# Design review: a minibinder for a sunflower PB1 domain protein

The target is a PB1 domain-containing protein from Helianthus annuus.

Target sequence: MDSNDQKVRVLACSGGSWTTEDGYTMEYRPLTLTRRTLELPFDSTYSQMKSCVGKKLKLSPHYDFGMSYQLPLSSSDKNKPVVVEIHDDEDVEIFLDIANKASHGLLTLYIFRV

Starting binder sequence: SNYYYSGGISPEELIEIIQDQFADFAEERREEGLSDATIARMRQAFNAGIADLRANIERYRRDNPQFIRDLWRLVAAILEIVQNA

Modelled complex:
């Protein structure tokens, strides 16, 4: 049995929104950029993750927010049309699995207002 | 609203994008010293995963969330090969 109390580190980024000029390339355009390292239990639920994000980034409890990320295989500023939103426990499981296996620094979690 | 920010990209288009990104990813790992044997294992696993996604393409047109989950699980498997190298 593996007795690992594993935490996954990610870089949480807020203060911006997703934009596209050509309908295909998605870019996170900050108005005021906030970046914080966040540690999440590997077995976090959606609600646990969202609570942790809101607290760490000191986001207002009066406004909802979304969580999203991009594919970690990207190596340059090549067109990145895919932004995956996190909406439920299965999405969180996949995100944390990928973040735990990222080899080029921390996977970035992008926060956006809804 | 869309569950995923894909910009209206079809599953076929996304597969092509991921294949291109994988090619860049593999070359970068080679330049960083990942062995030819590990690159070959990674390529074999990726190609097998892509073939499976294509075999189910009609299902994925009707279940985009499941397509994204299966694709991302393939990405995680590739990353695991690198992590364990």
């Amino acid at each position: 049995m593996d007795s690992n109390d594993q935490k996954v580190r990610v870089l949480a980024c807020s203060g911006g929104s997703w934009t596209t000029e050509d309908g295909y390339t998605m870019e996170y355009r900050p108005l005021t950029l906030t970046r914080r390292t966040l540690e999440l239990p590997f077995d976090s639920t959606y609600s646990q993750m969202k609570s942790c994000v809101g607290k760490k980034l000191k986001l207002s409890p009066h406004y909802d927010f979304g969580m999203s990320y991009q594919l970690p295989l990207s190596s340059s500023d090549k067109n990145k049309p895919v932004v995956v939103e996190i909406h439920d426990d299965e999405d969180v499981e996949i995100f944390l699995d990928i973040a735990n296996k990222a080899s080029h620094g921390l996977l970035t979690l992008y926060i956006f207002r809804v | 609203s869309n569950y995923y920010y894909s910009g209206g990209i079809s599953p076929e288009e996304l597969i092509e994008i991921i294949q291109d990104q994988f090619a860049d990813f593999a070359e970068e790992r080679r330049e960083e010293g990942l062995s030819d044997a590990t690159i070959a294992r990674m390529r074999q696993a990726f190609n097998a995963g892509i073939a499976d996604l294509r075999a189910n393409i009609e299902r994925y047109r009707r279940d985009n969330p499941q397509f994204i989950r299966d694709l991302w699980r393939l990405v995680a498997a590739i990353l695991e090969i690198v992590q364990n190298a």

All structures and outcomes here are computed predictions, plausible but unconfirmed by measurement.

## Step 1: Q21N and E28H

In the binder's first helix, Q21 grazes target L71, L73, S74 and N79, while E28 hydrogen-bonds to target S75. The binder with both replacements should bind more avidly than the starting design, and it becomes the working design.

N21 lies loosely along the same target loop, and H28 rests against target S75. The pose shifts, bringing binder Y3 against target W18 and into a backbone hydrogen bond with target M26, while binder D24 loses its salt bridge to target K78. The new seating may explain the gain.

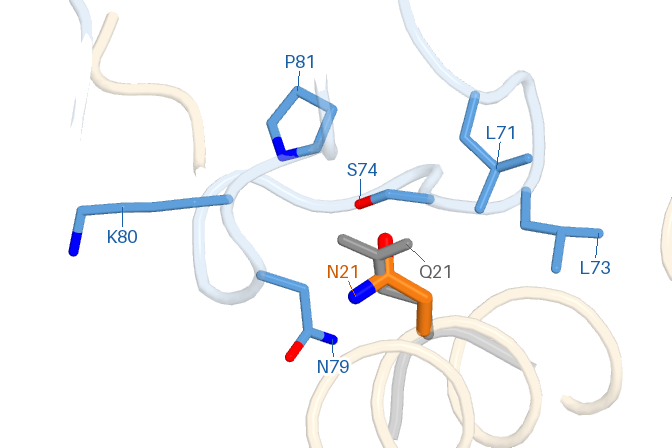
Q21N, with the old side chain gray, the new one orange, and target L71, L73, S74, N79, K80 and P81 blue. Here and below, any dashes link polar atoms that lie close in one sampled model; the text counts only contacts that most of the models share.

## Step 2: Y5D and W72L

Binder loop residue Y5 contacts target Y24, M26 and E85. W72, in the third helix, hydrogen-bonds to target Y69 and covers target L71, V82, V84, I94 and I98. The pair is predicted to be affinity-enhancing and is carried forward.

L72 keeps most of the hydrophobic contacts without the hydrogen bond, and D5 only brushes target V83. Binder N21 gains a hydrogen bond to target N79, though Y3 loses its new contacts. Leucine appears sufficient for this patch, but either replacement could supply the gain.

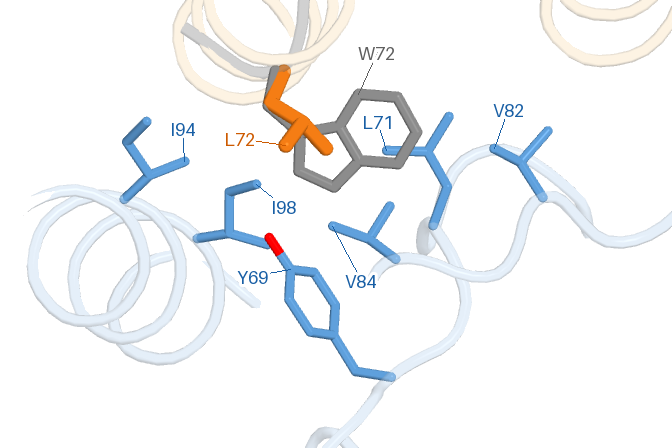
W72L among target Y69, L71, V82, V84, I94 and I98.

## Step 3: S1R and Y4R

The binder's terminal S1 lightly touches target H87, and strand residue Y4 does the same with target V83. Predicted binding moves in neither direction, so the working design stands.

R4 forms a salt bridge with target E85, while R1 finds no lasting partner. The charge pair may only repay the cost of taking both groups away from water.

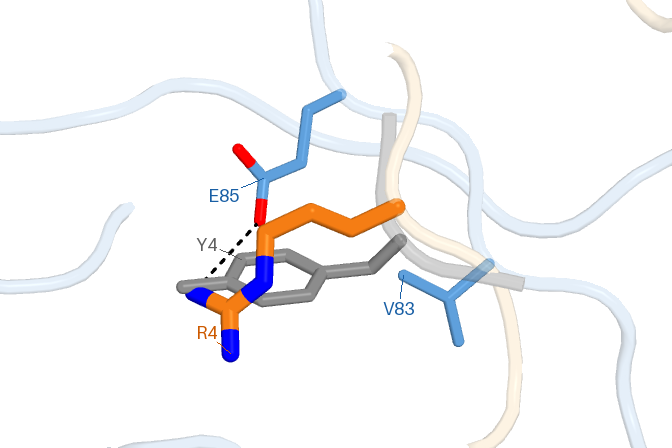
Y4R beside target V83 and E85.

## Step 4: N21Q and R29Y

In the first helix, N21 touches target L73 and hydrogen-bonds to target N79, while R29 bonds to target S103 and leans on H104 beside it. With these replacements, the modelled binder ends up binding about as well as before, and neither is kept.

Q21 bonds to the backbone of target K80, and Y29 retains the bond to target S103. Trading similar polar contacts probably changes little, even though binder E32 loses its bond to target H104.

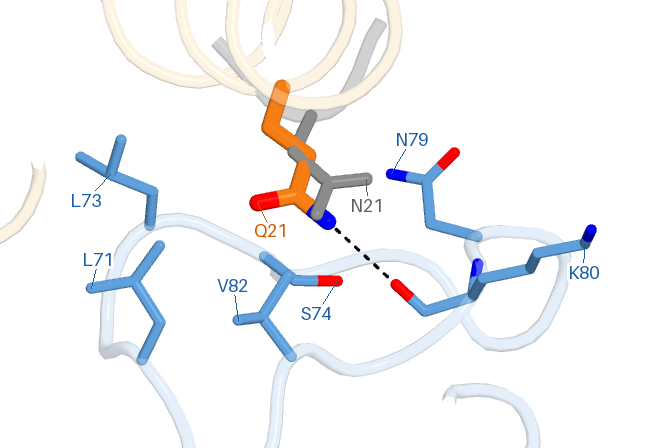
N21Q with target L71, L73, S74, N79, K80 and V82.

## Step 5: I17W and R73A

First-helix I17 rests against target K80. Third-helix R73 forms a salt bridge with target E90 and lies against target I94. I'd call this pair a heavy loser for predicted binding, and it is dropped.

The variant cannot be placed reliably, so its contacts are unknown. Tryptophan may crowd the target loop, and alanine cannot make the salt bridge; either could be responsible.

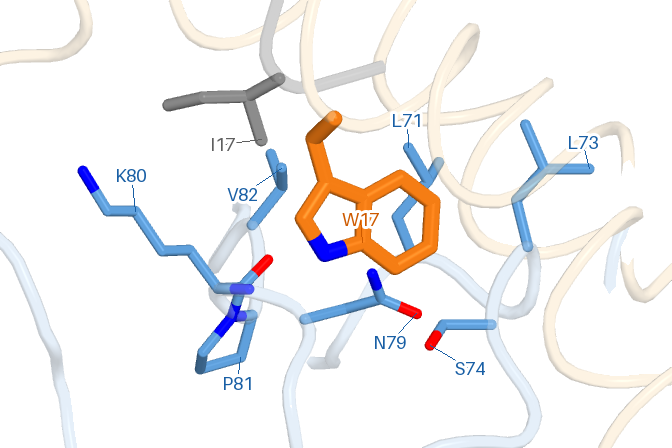
I17W, laid onto the working design's pose, with target L71, L73, S74 and N79 through V82.

## Step 6: R29H and E80Q

Binder R29 contacts target S103 and H104, and third-helix E80 forms a salt bridge with target K101. Under these replacements, predicted binding is essentially unaffected, and the working design stays.

H29 has no stable contact, and Q80 lies against target K101 without the charge pairing. Both original interactions seem dispensable, although new contacts from binder Y3 to target Y24 and M26 may compensate.

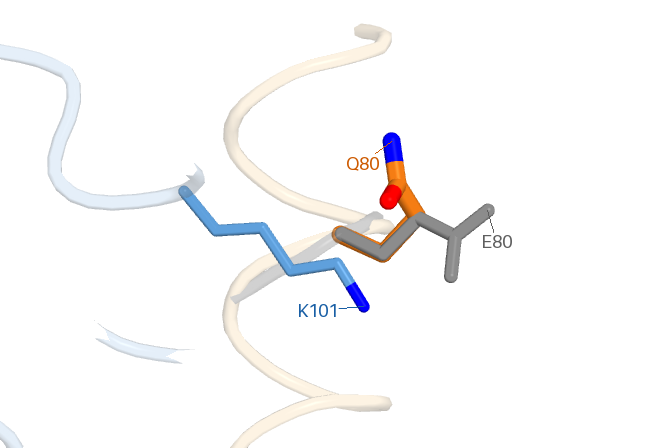
E80Q beside target K101.

## Step 7: G7E and E12D

Binder loop residue G7 just reaches target G23, and first-helix E12 has no regular partner on the target. The binder with this pair should bind more avidly than the working design, and takes its place.

E7 lies against target E85 despite their like charges, and D12 stays out of contact. Binder S1 now hydrogen-bonds to target T25 and N2 pairs backbones with target M26, while N21 releases target N79. Closer pairing along the target strand plausibly outweighs the repulsion, though the contacts do not show how either replacement brings it about.

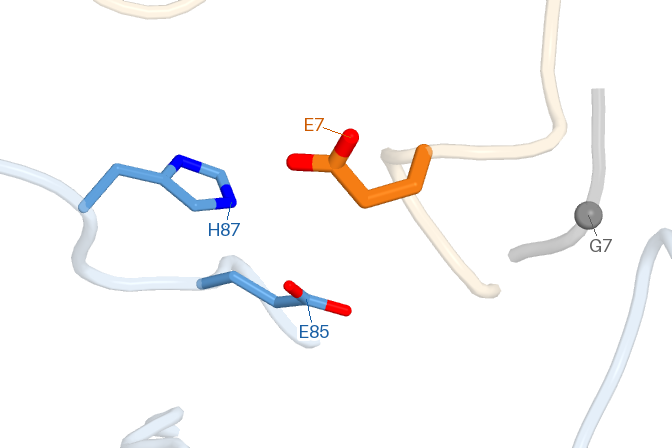
G7E near target E85 and H87, with the old binder laid onto the new pose.

## Step 8: E7Y and R69A

Binder E7 touches target E85, while third-helix R69 lies across target I94 and forms a salt bridge with target E90. The prediction marks the pair as strongly affinity-reducing, and it is discarded.

No dependable pose emerges. Losing arginine's charge and reach is a reasonable explanation, but a bulky tyrosine in the loop could also contribute.

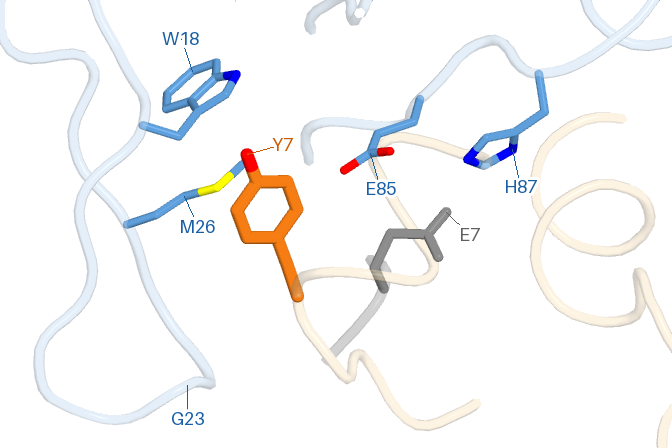
E7Y, laid onto the working design's pose, with target W18, G23, M26, E85 and H87.

## Step 9: E7S and L79H

Binder E7 sits against target E85, and third-helix L79 against target I98. The expected direction for binding is downward, so the working design is retained.

S7 skims target G23 and Y24. H79 leaves target I98 for K101 and P72, hydrogen-bonding to the proline's backbone. Binder S1 and N2 lose their bonds to target T25 and M26. The new polar contact probably cannot repay these losses.

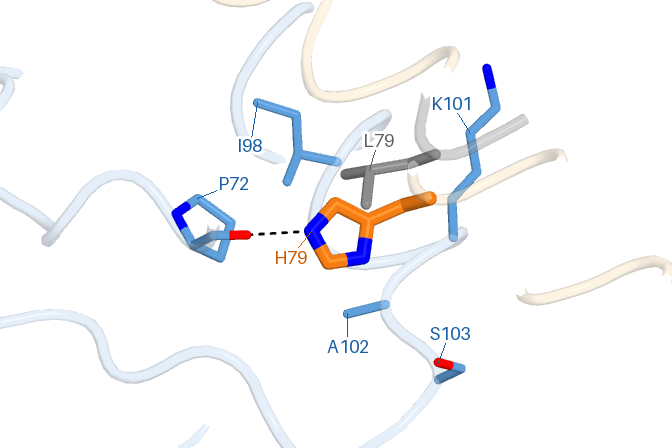
L79H among target P72, I98, K101, A102 and S103.

## Step 10: N21S and F22L

These first-helix neighbours both graze target L73, and N21 also skirts target S74 and N79 through V82. As for the outcome, the binder is predicted to end up binding worse, and the pair is set aside.

Both new side chains settle against target L73, but binder E7 and E13 lose their packing with target E85 and Y24, respectively. A closer fit here may pull the binder away elsewhere.

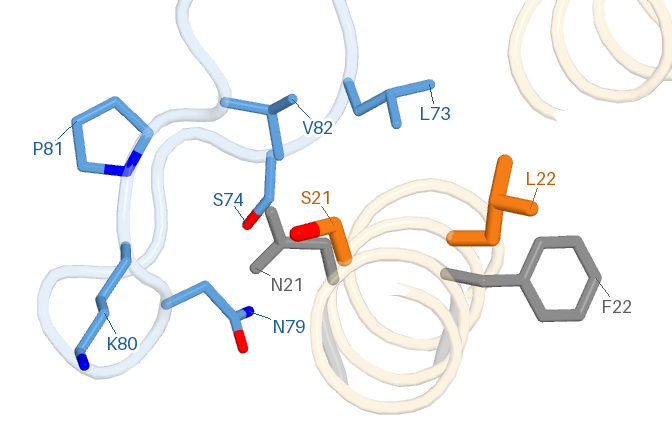
N21S and F22L with target L73, S74 and N79 through V82.

## Step 11: L14M and R69F

First-helix L14 touches target V82, and binder R69 engages target E90 and I94. On the prediction, I'd call this pair a loser for binding by a wide margin; it is not kept.

M14 still meets target V82 and F69 still meets target I94, but the salt bridge disappears, the pose shifts, and binder S1 and N2 lose their strand bonds. Together with step 8, this suggests that position 69 needs its positive charge, though neither step isolates it.

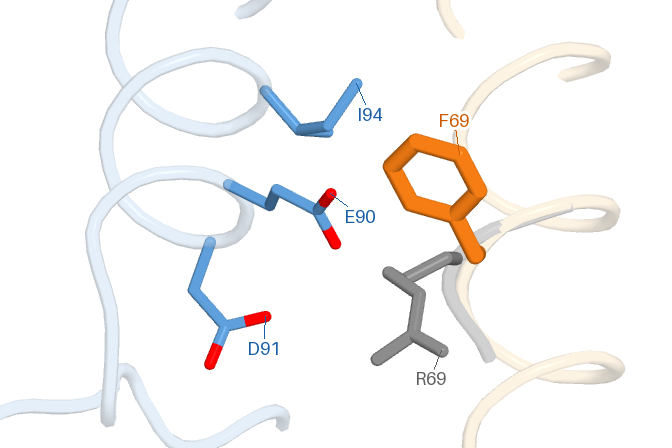
R69F beside target E90, D91 and I94.

## Step 12: F25Y and Q83E

First-helix F25 rests on target L73. Third-helix Q83 hydrogen-bonds to the backbone of target N100 and touches target K101. Under this pair, computed binding is about the same, leaving the working design in place.

Y25 preserves the ring contact, while E83 loses the hydrogen bond and hardly reaches target K101. Either ring seems to serve at 25, and the bond from 83 looks peripheral.

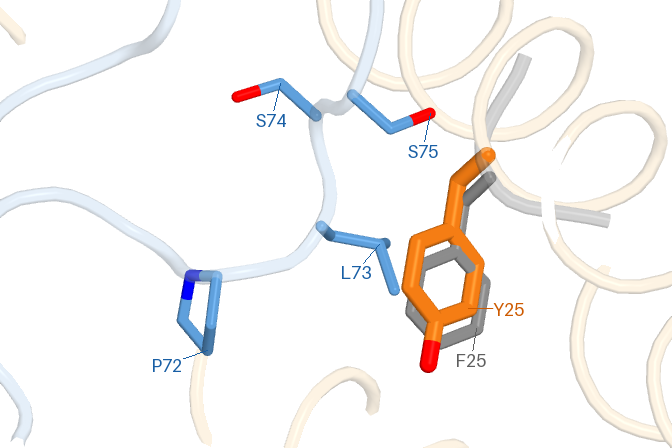
F25Y with target P72, L73, S74 and S75.

## Step 13: F22K and R29P

In the first helix, F22 has only a glancing contact with target L73, and R29 hydrogen-bonds to target S103 and H104. This variant should bind far less avidly than the working design and is rejected.

Its placement on the target is uncertain. Since tyrosine and histidine are tolerated at 29, damage to the fold is likelier than a missing arginine contact: proline disrupts helices, and lysine at 22 may disturb the binder's hydrophobic packing.

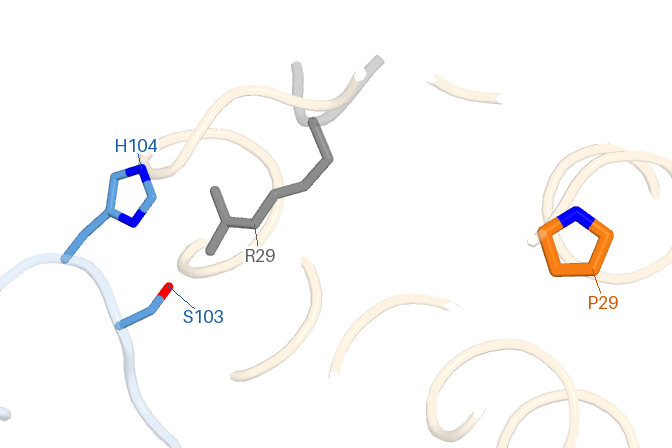
R29P, laid onto the working design's pose, near target S103 and H104.

## Step 14: Y3I and E32T

Binder strand residue Y3 nestles among target W18, Q70, P81 and V83, with hydrogen bonds to target Y110 and the M26 backbone. First-helix E32 bonds to target H104. The replacements are modelled as affinity-reducing and are not adopted.

I3 merely brushes target V83, T32 makes no lasting contact, and binder S1 leaves target T25. The tyrosine is the likelier loss, since the E32 bond vanishes without evident cost in step 4.

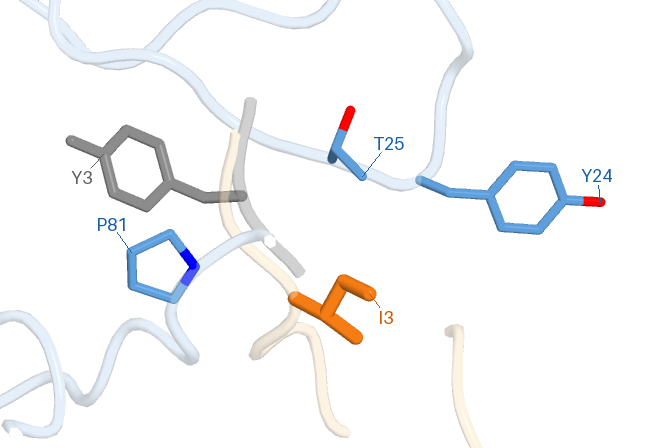
Y3I with target Y24, T25 and P81, the old binder laid onto the new pose.

## Step 15: L14N and E32R

Binder L14 covers target V82, and binder E32 hydrogen-bonds to target H104. Predicted binding heads sharply downward, and the working design is unchanged.

Neither new residue holds a target contact, and binder S1 and N2 lose their strand bonds. Unlike methionine, polar asparagine seems unable to cover the valine, and it may also destabilize the helix. A contribution from R32 cannot be excluded.

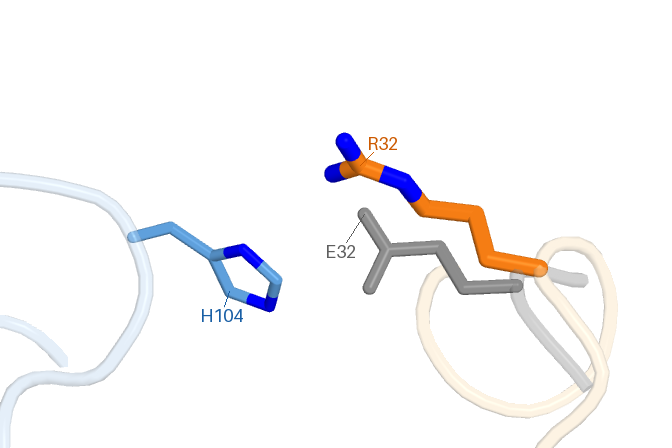
E32R near target H104.

## Step 16: Y3E and D24S

Binder Y3 fills the site around target W18, P81 and V83, while first-helix D24 hydrogen-bonds to the side chain and backbone of target S76. As for this pair, the binder is expected to end up binding worse, so it is left behind.

E3 scarcely reaches target V83, S24 switches to target N79, and the strand bonds from binder S1 and N2 go. As in step 14, removing the aromatic ring probably loosens the binder's N-terminal segment.

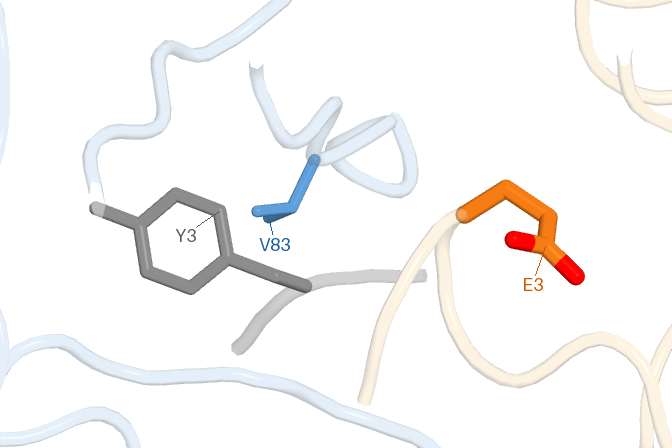
Y3E beside target V83, with the old binder laid onto the new pose.

## Step 17: E13D and A76S

First-helix E13 leans on target Y24, and third-helix A76 sits just within reach of target D97, I98 and K101. I'd call the pair neutral for predicted binding, and it is not carried forward.

S76 hydrogen-bonds to target D97 and K101, while the shorter D13 largely withdraws from target Y24. The effects may cancel, or both may be small.

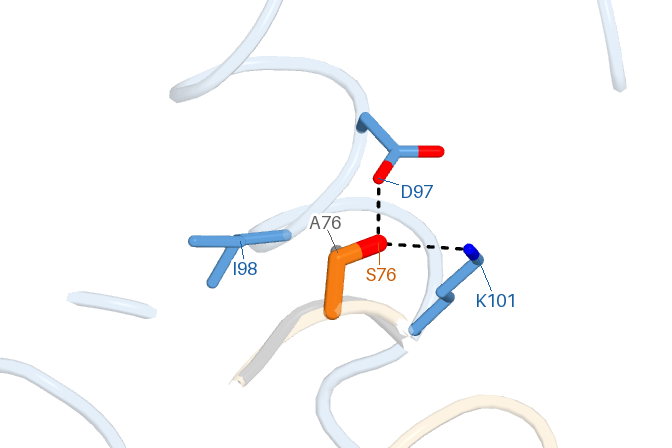
A76S with target D97, I98 and K101.

## The final design and what the target wants

The best design is the one from step 7, carrying Y5D, G7E, E12D, Q21N, E28H and W72L. It is predicted to bind far better than the start, with a confidently modelled interface.

Final binder sequence: SNYYDSEGISPDELIEIIQDNFADFAEHRREEGLSDATIARMRQAFNAGIADLRANIERYRRDNPQFIRDLLRLVAAILEIVQNA

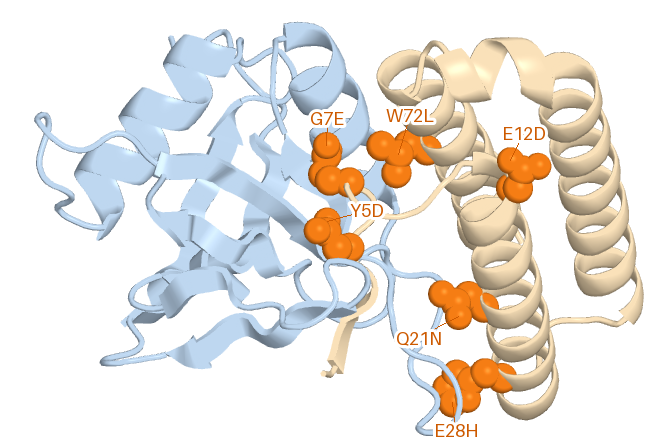
The final complex, with the target pale blue, the binder pale orange and side chains that differ from the start as orange spheres.

The predictions favor a binder whose residues 2 to 6 pair backbones with target Y24, M26, P81 and V83, with tyrosine at 3 reaching target W18 and Y110. They also favor hydrophobic cover: leucine at 72 for target L71, V84, I94 and I98, leucine at 79 for target I98, leucine at 14 for target V82, and an aromatic ring at 25 for target L73. Arginines at 69 and 73 suit the target helix, each pairing with its E90 while lying along its I94.

Polar contacts from binder positions 29, 80 and 83 appear negotiable, and added ones at 4 and 76 bring no evident gain. Because the replacements come in pairs, these individual roles remain inferences. The predictions argue against removing either arginine or the ring at 3, putting polar residues at 14 or 79, and risking the first helix with lysine at 22 or proline at 29.